# Mutating a minibinder against a putative Bacillota transcriptional regulator

A glycine, the one residue without a side chain, sits among leucines and glutamates on a helix of our target, a putative transcriptional regulator from Bacillota. Facing it is a 90-residue minibinder. Every structure and binding effect here is computed, and none is measured at the bench.

Here is the target: MDTQMKKGILEMCILYRLKDKELYGYELMKSIRQVFPDVYEGSIYTILRRLNATGHTQITPKKSVTGPDRKYYSLTPAGLEYLGQMLAEWKEILDSVSALGIQI

And here is the starting binder: NKPPTPREVRREIATAAFFFGEVVRRGTAAYLQKDKKLVGRSLAILRAVVRDPEIRRLVAELERRLAEPDLDSRAFIRLLRELVRLLRAA

Co-folded model of the target and the binder:
């Protein structure tokens, strides 16, 4: 799979994981790697950094008893709209593939 | 300059249905107030690409309400839910 396409899919999956709830960054990263075991942790954190820099996520630091504050991620309204765009584009790809008779 | 293709129309409908569906599901005045400009921009995109008269009428009503200084969030969310229903049926 093309590197650019794989990055777009990962971004969509990360945004989707954040759709319903706020997640601690480590737990979010683990959940993505559970489905995509070949993806480096650093790649996921790079995507998270970009999504925050572009206003698609927000970070809420939460107090930790034993260590530094934990970064919790959630979607902004812009992030939610962006996720909708990516889901719509992905559905177009799937519909096109199905129209060619490819069953998966 | 170009009119949208049918594929582009379907994409915008699907995007709006998802986005507005999530706004409705969260259902809070605080969420709506957080980025009224984004909601308005999404409505304007629908107005530009969708031709269905019932959808266009509802979009226009939502746009009018969004411009009011004392937006009634509950009424707005109810109308937005109806728009989502129409978009998903399109």
């Amino acid at each position: 799979m093309d590197t650019q396409m794989k990055k777009g899919i990962l971004e969509m999956c990360i945004l989707y994981r954040l759709k319903d709830k706020e997640l601690y960054g480590y737990e979010l990263m683990k959940s993505i790697r559970q489905v995509f075991p070949d993806v480096y942790e650093g790649s996921i954190y790079t995507i998270l950094r970009r999504l925050n820099a572009t206003g698609h996520t927000q970070i809420t630091p939460k107090k930790s008893v034993t260590g530094p504050d934990r970064k919790y991620y959630s979607l902004t309204p812009a992030g939610l709209e962006y996720l909708g765009q990516m889901l719509a584009e992905w559905k177009e790809i799937l519909d096109s593939v199905s129209a060619l008779g490819i069953q998966i | 300059n170009k009119p949208p293709t049918p594929r582009e129309v379907r994409r915008e409908i699907a995007t709006a249905a998802f986005f507005f569906g999530e706004v409705v599901r969260r259902g809070t005045a605080a969420y709506l107030q957080k980025d009224k400009k984004l909601v308005g921009r999404s409505l304007a995109i629908l107005r530009a690409v969708v031709r269905d008269p019932e959808i266009r009428r509802l979009v226009a009503e939502l746009e009018r309400r969004l411009a009011e200084p004392d937006l009634d969030s509950r009424a707005f969310i109810r109308l937005l839910r109806e728009l989502v229903r129409l978009l998903r049926a399109a």

That glycine is the target's Gly84. The binder's first helix lays Thr15 and Phe18 against it, while the second helix gathers around the target's Pro77. We compare each design with the parent sequence, meaning the best one so far.

## Ser42→Tyr

Predicted affinity after Ser42→Tyr is reduced. Ser42, on the binder's second helix, only grazes the target's Glu81. The variant cannot be placed reliably on the target, so we cannot say what the larger ring does.

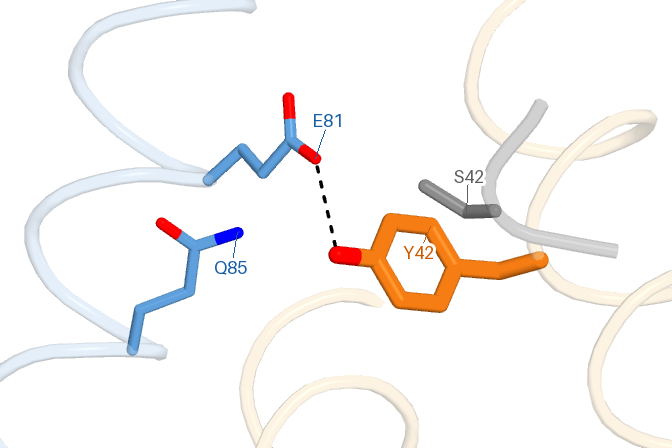
Ser42→Tyr, with the old side chain gray, the new one orange, and target Glu81 and Gln85 blue. In every panel, a dashed line is a polar contact in that particular model; the description keeps to bonds found in a majority of the models.

## Thr15→Arg and Phe19→Tyr

If you make Thr15→Arg and Phe19→Tyr, predicted binding goes down. On the first helix, Thr15 rests against target Gly84 and Gln85, and Phe19 against target Leu80 and Glu81. Both mutations add bulk, so crowding is plausible, but the new arrangement is uncertain.

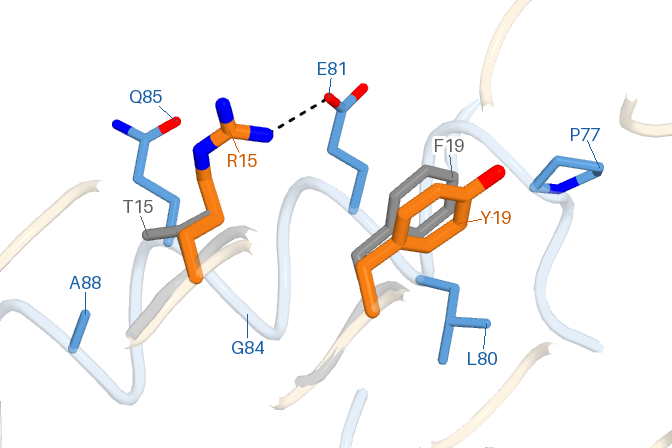
Thr15→Arg and Phe19→Tyr, with target Leu80, Glu81, Gly84 and Gln85.

## Phe19→Leu and Ser42→Asp

For Phe19→Leu with Ser42→Asp, the computed verdict is unfavorable. Both original residues lie by the target's Glu81, which might repel an aspartate. No dependable complex emerges, and we cannot separate the two mutations.

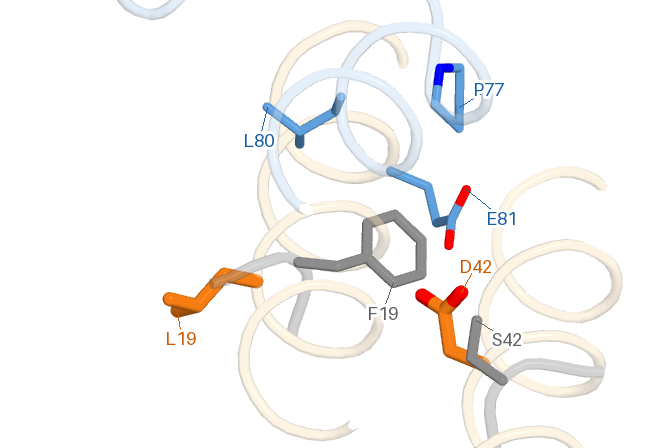
Phe19→Leu and Ser42→Asp, overlaid on the parent's pose, with target Pro77, Leu80 and Glu81.

## Glu22→Asp and Tyr31→Phe

The variant with Glu22→Asp and Tyr31→Phe shows much poorer predicted binding. Glu22, on the first helix, forms a salt bridge with target Lys19 and touches target Leu80; Tyr31, on the second, meets target Pro77. A shorter acid may miss the lysine, though without a trustworthy structure the lost hydroxyl remains a suspect too.

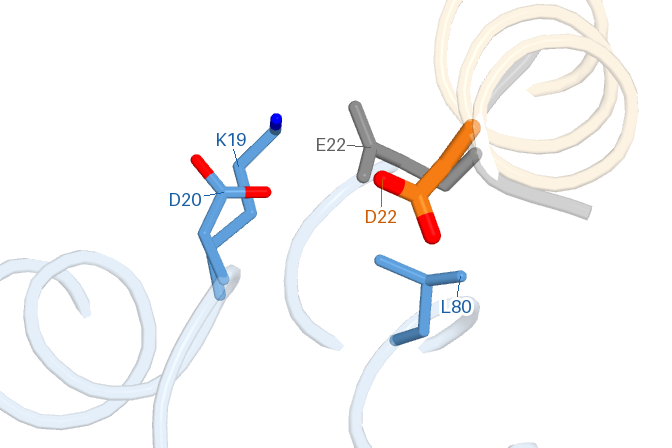
Glu22→Asp, with target Lys19, Asp20 and Leu80.

## Arg26→His

We try Arg26→His, and modelled binding drops sharply. This first-helix arginine hydrogen-bonds to the backbone of target Lys19 and leans on target Leu80. Histidine is shorter and mostly neutral, but where it settles in this design is unresolved.

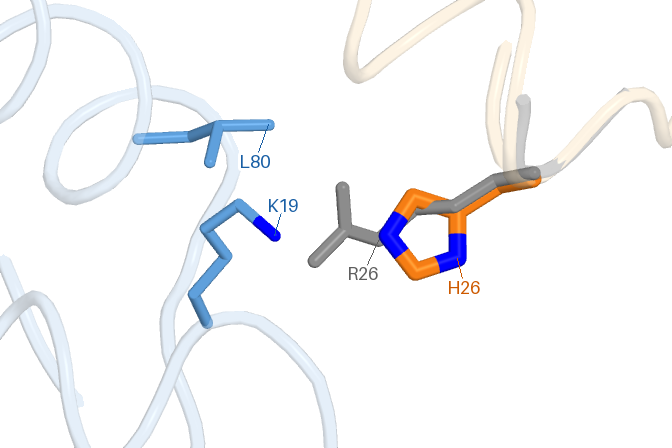
Arg26→His, overlaid on the parent's pose, with target Lys19 and Leu80.

## Asp35→Asn

After Asp35→Asn, expected affinity is lower. Asp35 sits on the second helix against the target's Pro77. Asparagine keeps the shape and removes the charge, and we have no reliable new contacts to explain the loss.

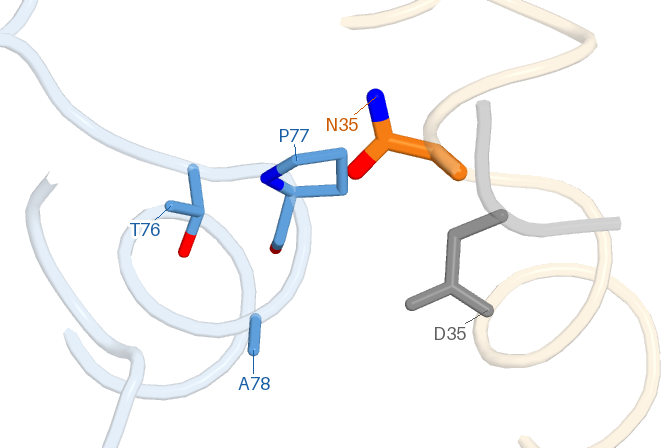
Asp35→Asn, overlaid on the parent's pose, with target Thr76, Pro77 and Ala78.

## Ala14→Asp and Ser42→Glu

Make Ala14→Asp and Ser42→Glu, and predicted binding goes far down. Ala14, on the first helix, brushes target Ala88, as Ser42 brushes target Glu81. The variant's placement is unclear, but adding acids opposite an already acidic helix may cause repulsion.

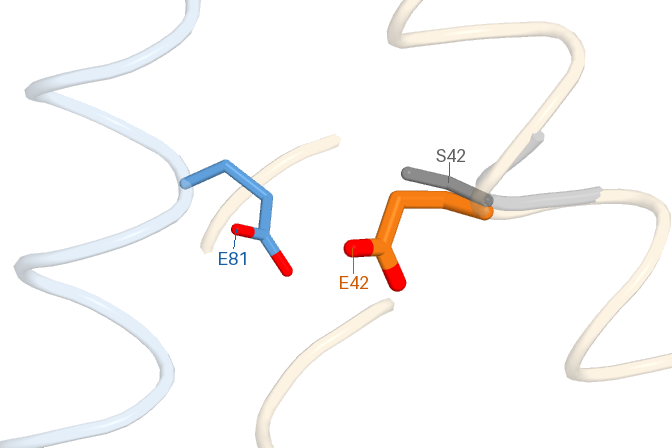
Ser42→Glu, overlaid on the parent's pose, with target Glu81.

## Thr15→Asp

Looking at Thr15→Asp, the computed verdict is strongly unfavorable. Threonine fits against the target's Gly84 and Gln85, where a carboxylate would probably shed water without gaining a partner. That is an inference, since this design has no well-defined complex.

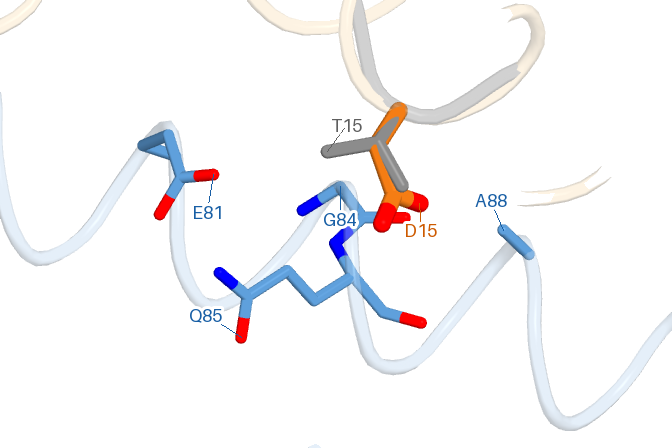
Thr15→Asp, overlaid on the parent's pose, with target Gly84 and Gln85.

## Phe19→Val

The Phe19→Val variant shows far better predicted binding. Phenylalanine presses on target Leu80 and Glu81, whereas valine only skims them. Elsewhere, binder Lys34 gains a hydrogen bond to the backbone of target Leu75, and binder Arg41 a salt bridge with target Glu81, while binder Phe18 and Leu38 let go of target Lys19 and Ala78, respectively. Perhaps the smaller side chain lets the helices settle differently. We carry Val19 forward in the parent sequence.

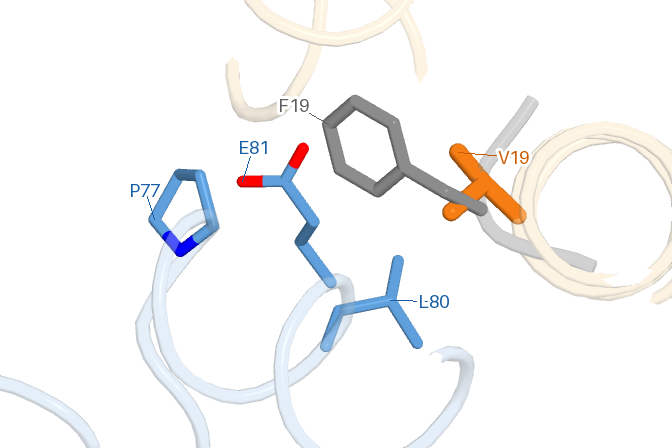
Phe19→Val, with target Pro77, Leu80 and Glu81.

## Arg41→Ile

We try Arg41→Ile, and modelled binding falls steeply. This second-helix position loses its salt bridge with target Glu81, and isoleucine finds no lasting contact. The bond from binder Lys34 to target Leu75 goes too, suggesting a disturbance beyond the charge pair.

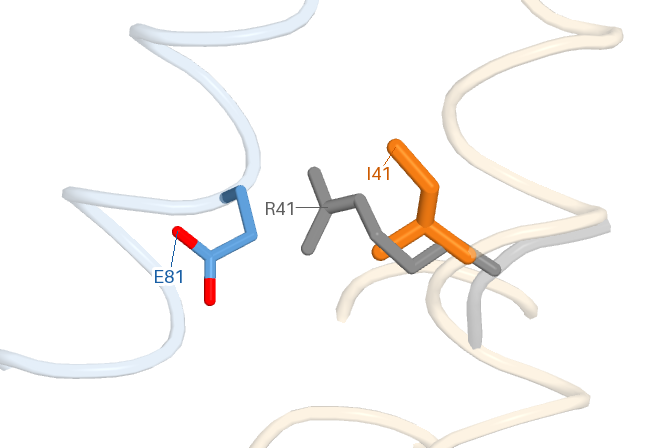
Arg41→Ile, with target Glu81.

## Thr15→Tyr

Predicted affinity after Thr15→Tyr is greatly reduced. Threonine lies directly against the target's Gly84, probably leaving too little room for a ring, although the variant yields no convincing arrangement to inspect.

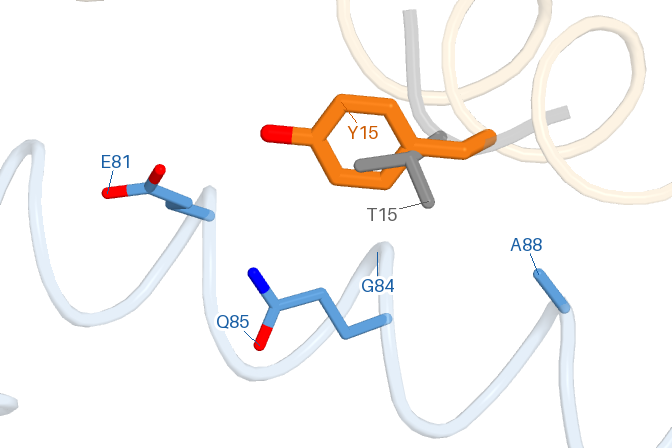
Thr15→Tyr, with target Glu81, Gly84, Gln85 and Ala88.

## Asp35→Asn, with Val19 present

If you make Asp35→Asn now, predicted binding goes up substantially. Aspartate is only lightly in touch with target Pro77 and Leu80, while asparagine settles against the proline. A neutral amide may suit that nonpolar surface, but apparently only in the arrangement that comes with Val19: remember that the same mutation sets the starting binder back. Asn35 joins the parent sequence.

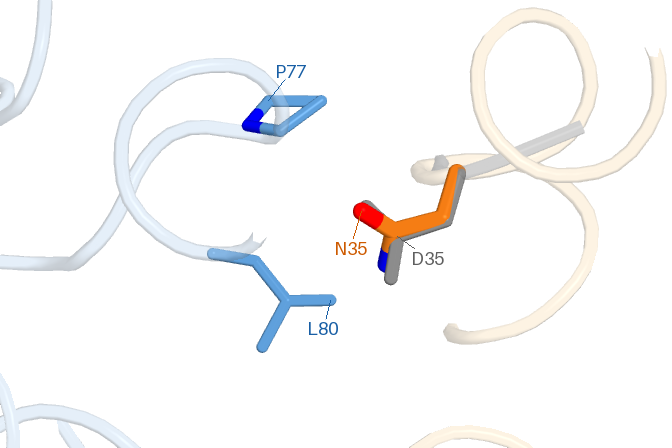
Asp35→Asn, with target Pro77 and Leu80.

## Glu22→Tyr

For Glu22→Tyr, the modelled verdict is heavily unfavorable. Tyrosine lies against target Lys19 and Leu80 but cannot replace glutamate's salt bridge to the lysine. Binder Arg11 also loses its bridge to target Glu89, and binder Arg26 its bond to the backbone of target Lys19. Packing seems a poor substitute for a well-placed charge here.

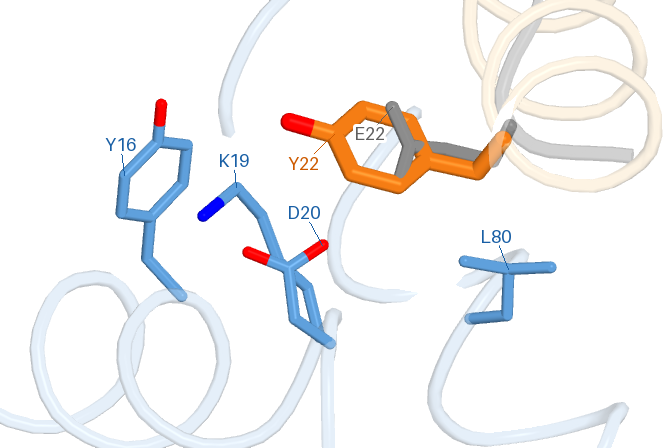
Glu22→Tyr, with target Tyr16, Lys19, Asp20 and Leu80.

## Arg41→Asn

The Arg41→Asn variant shows essentially unchanged predicted binding. The salt bridge to target Glu81 disappears, and asparagine makes no persistent contact. So that bridge is dispensable here, and the earlier penalty may reflect isoleucine itself or the different parent sequence. We keep Arg41.

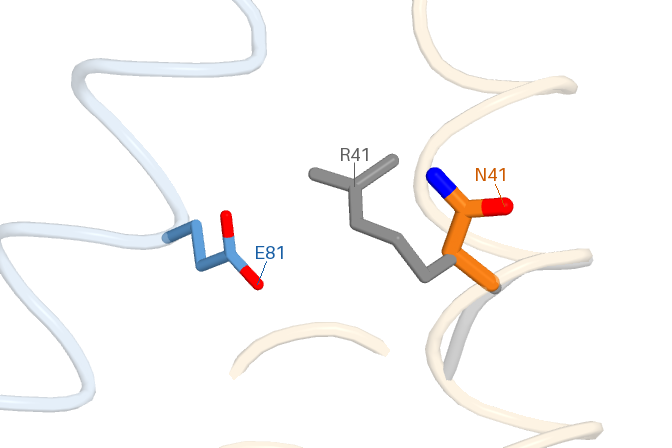
Arg41→Asn, with target Glu81.

## Arg26→His and Ser42→Tyr

We try Arg26→His with Ser42→Tyr, and modelled binding rises. Arginine hydrogen-bonds to the backbones of target Lys19 and Asp20; histidine keeps the first bond and rests against the aspartate. Where serine has no stable partner, tyrosine reaches target Glu81, lying against it and hydrogen-bonding to it.

Binder Val19 gains packing with target Leu80, while binder Arg11, Thr15 and Asn35 lose theirs with target Glu89, Gln85 and Pro77, respectively. Each mutation alone is unfavorable in the starting binder, and neither is isolated here, so the credit goes to the pair. Both enter the parent sequence.

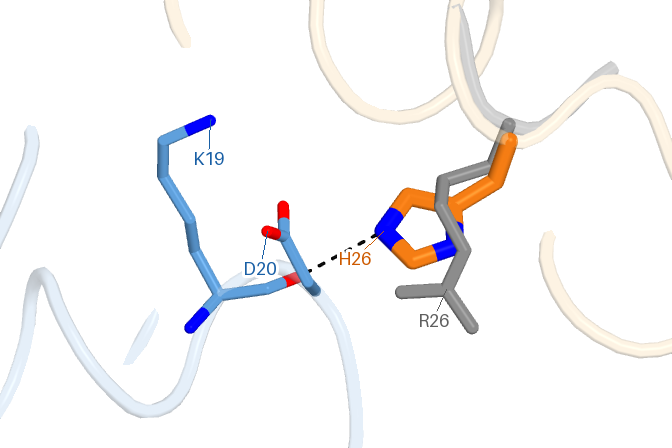
Arg26→His, with target Lys19 and Asp20.

## Tyr42→Arg

Expected affinity after Tyr42→Arg is about the same. A salt bridge to target Glu81 replaces tyrosine's hydrogen bond and packing, apparently an even trade. Among other shifts, binder Arg11 releases target Glu89 and Glu92, and binder Arg10 picks up the latter. Tyr42 stays.

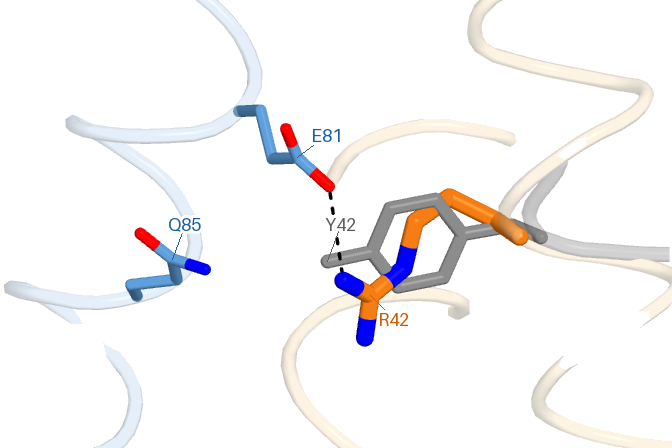
Tyr42→Arg, with target Glu81 and Gln85.

## Leu38→Phe

Make Leu38→Phe, and predicted binding goes down. This second-helix leucine covers target Pro77, Leu80 and Glu81; the ring exchanges target Leu80 for Ala78. Binder Tyr31 and Asn35 gain packing, but binder Val19 leaves target Leu80, and binder Arg11 loses its bridge to target Glu89. The extra bulk may shift the fit.

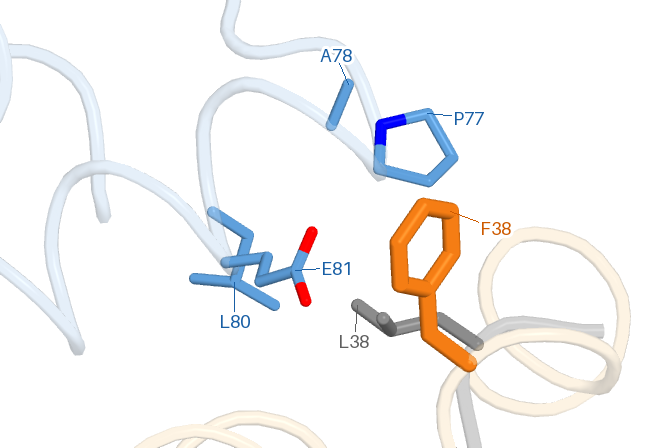
Leu38→Phe, with target Pro77, Ala78, Leu80 and Glu81.

## Arg7→Lys and Arg11→Lys

Looking at Arg7→Lys with Arg11→Lys, the computed verdict is neutral. On the first helix, position 7 still touches target Glu92. Position 11 keeps its bridge to target Glu89 and meets target Gln85, but gives up target Glu92, which binder Arg10 now bridges. Retaining positive charge may be enough. The parent sequence stands.

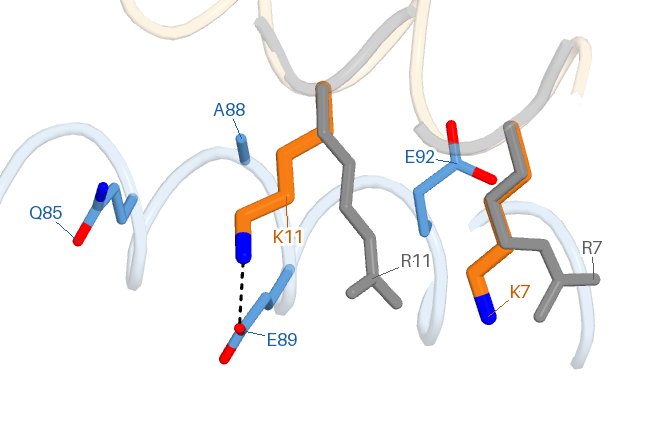
Arg7→Lys and Arg11→Lys, with target Gln85, Glu89 and Glu92.

## Arg25→Glu and Leu38→Val

The variant with Arg25→Glu and Leu38→Val shows little change in predicted binding. On the first helix, Arg25 pairs with target Asp20 while sitting near the like-charged target Lys19; glutamate swaps that attraction and repulsion. Valine keeps only target Pro77 of leucine's partners, perhaps offset by new packing from binder Glu22 and Asn35. Neither mutation is kept.

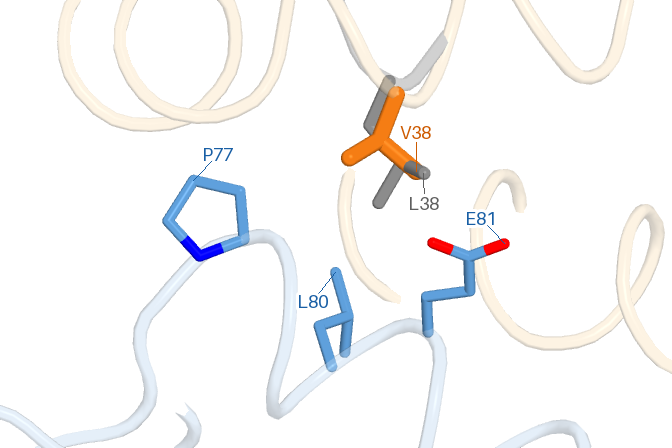
Leu38→Val, with target Pro77, Leu80 and Glu81.

## Phe19→Val, Arg26→His, Asp35→Asn and Ser42→Tyr together

The best design overall carries these four mutations, with a confidently modelled interface and far better predicted binding than the start.

Its sequence is: NKPPTPREVRREIATAAFVFGEVVRHGTAAYLQKNKKLVGRYLAILRAVVRDPEIRRLVAELERRLAEPDLDSRAFIRLLRELVRLLRAA

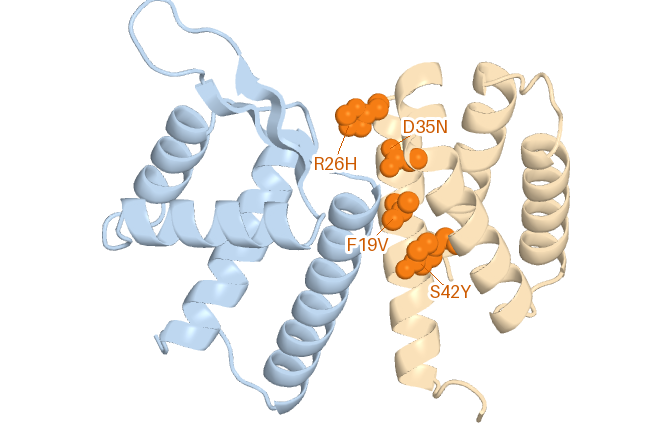
The whole final complex, with the target pale blue, the binder pale orange, and side chains that differ from the start as orange spheres.

So what does this target want? At the center, the predictions favor compact side chains: threonine at binder position 15, against target Gly84, and valine at 19, against target Leu80. Binder Phe18, never varied, covers target Leu80, Leu83, Gly84 and Leu87. Near target Pro77, they favor the binder's Leu38 and, once Val19 is present, Asn35, with binder Lys34 bonding to the target's backbone.

Around that center, the predictions favor polar partners: glutamate at binder position 22 for target Lys19, and arginine or lysine at 7 and 11 for target Glu89 and Glu92. In the later designs, histidine at binder position 26 goes well with tyrosine or arginine at 42 facing target Glu81, while 41 accepts arginine or asparagine where compared.

They disfavor aspartate or tyrosine at binder position 15, tyrosine at 22, phenylalanine at 19 or 38, isoleucine at 41, and possibly extra acids facing the target's glutamates. These preferences depend on context, so judge each mutation in the sequence that will carry it.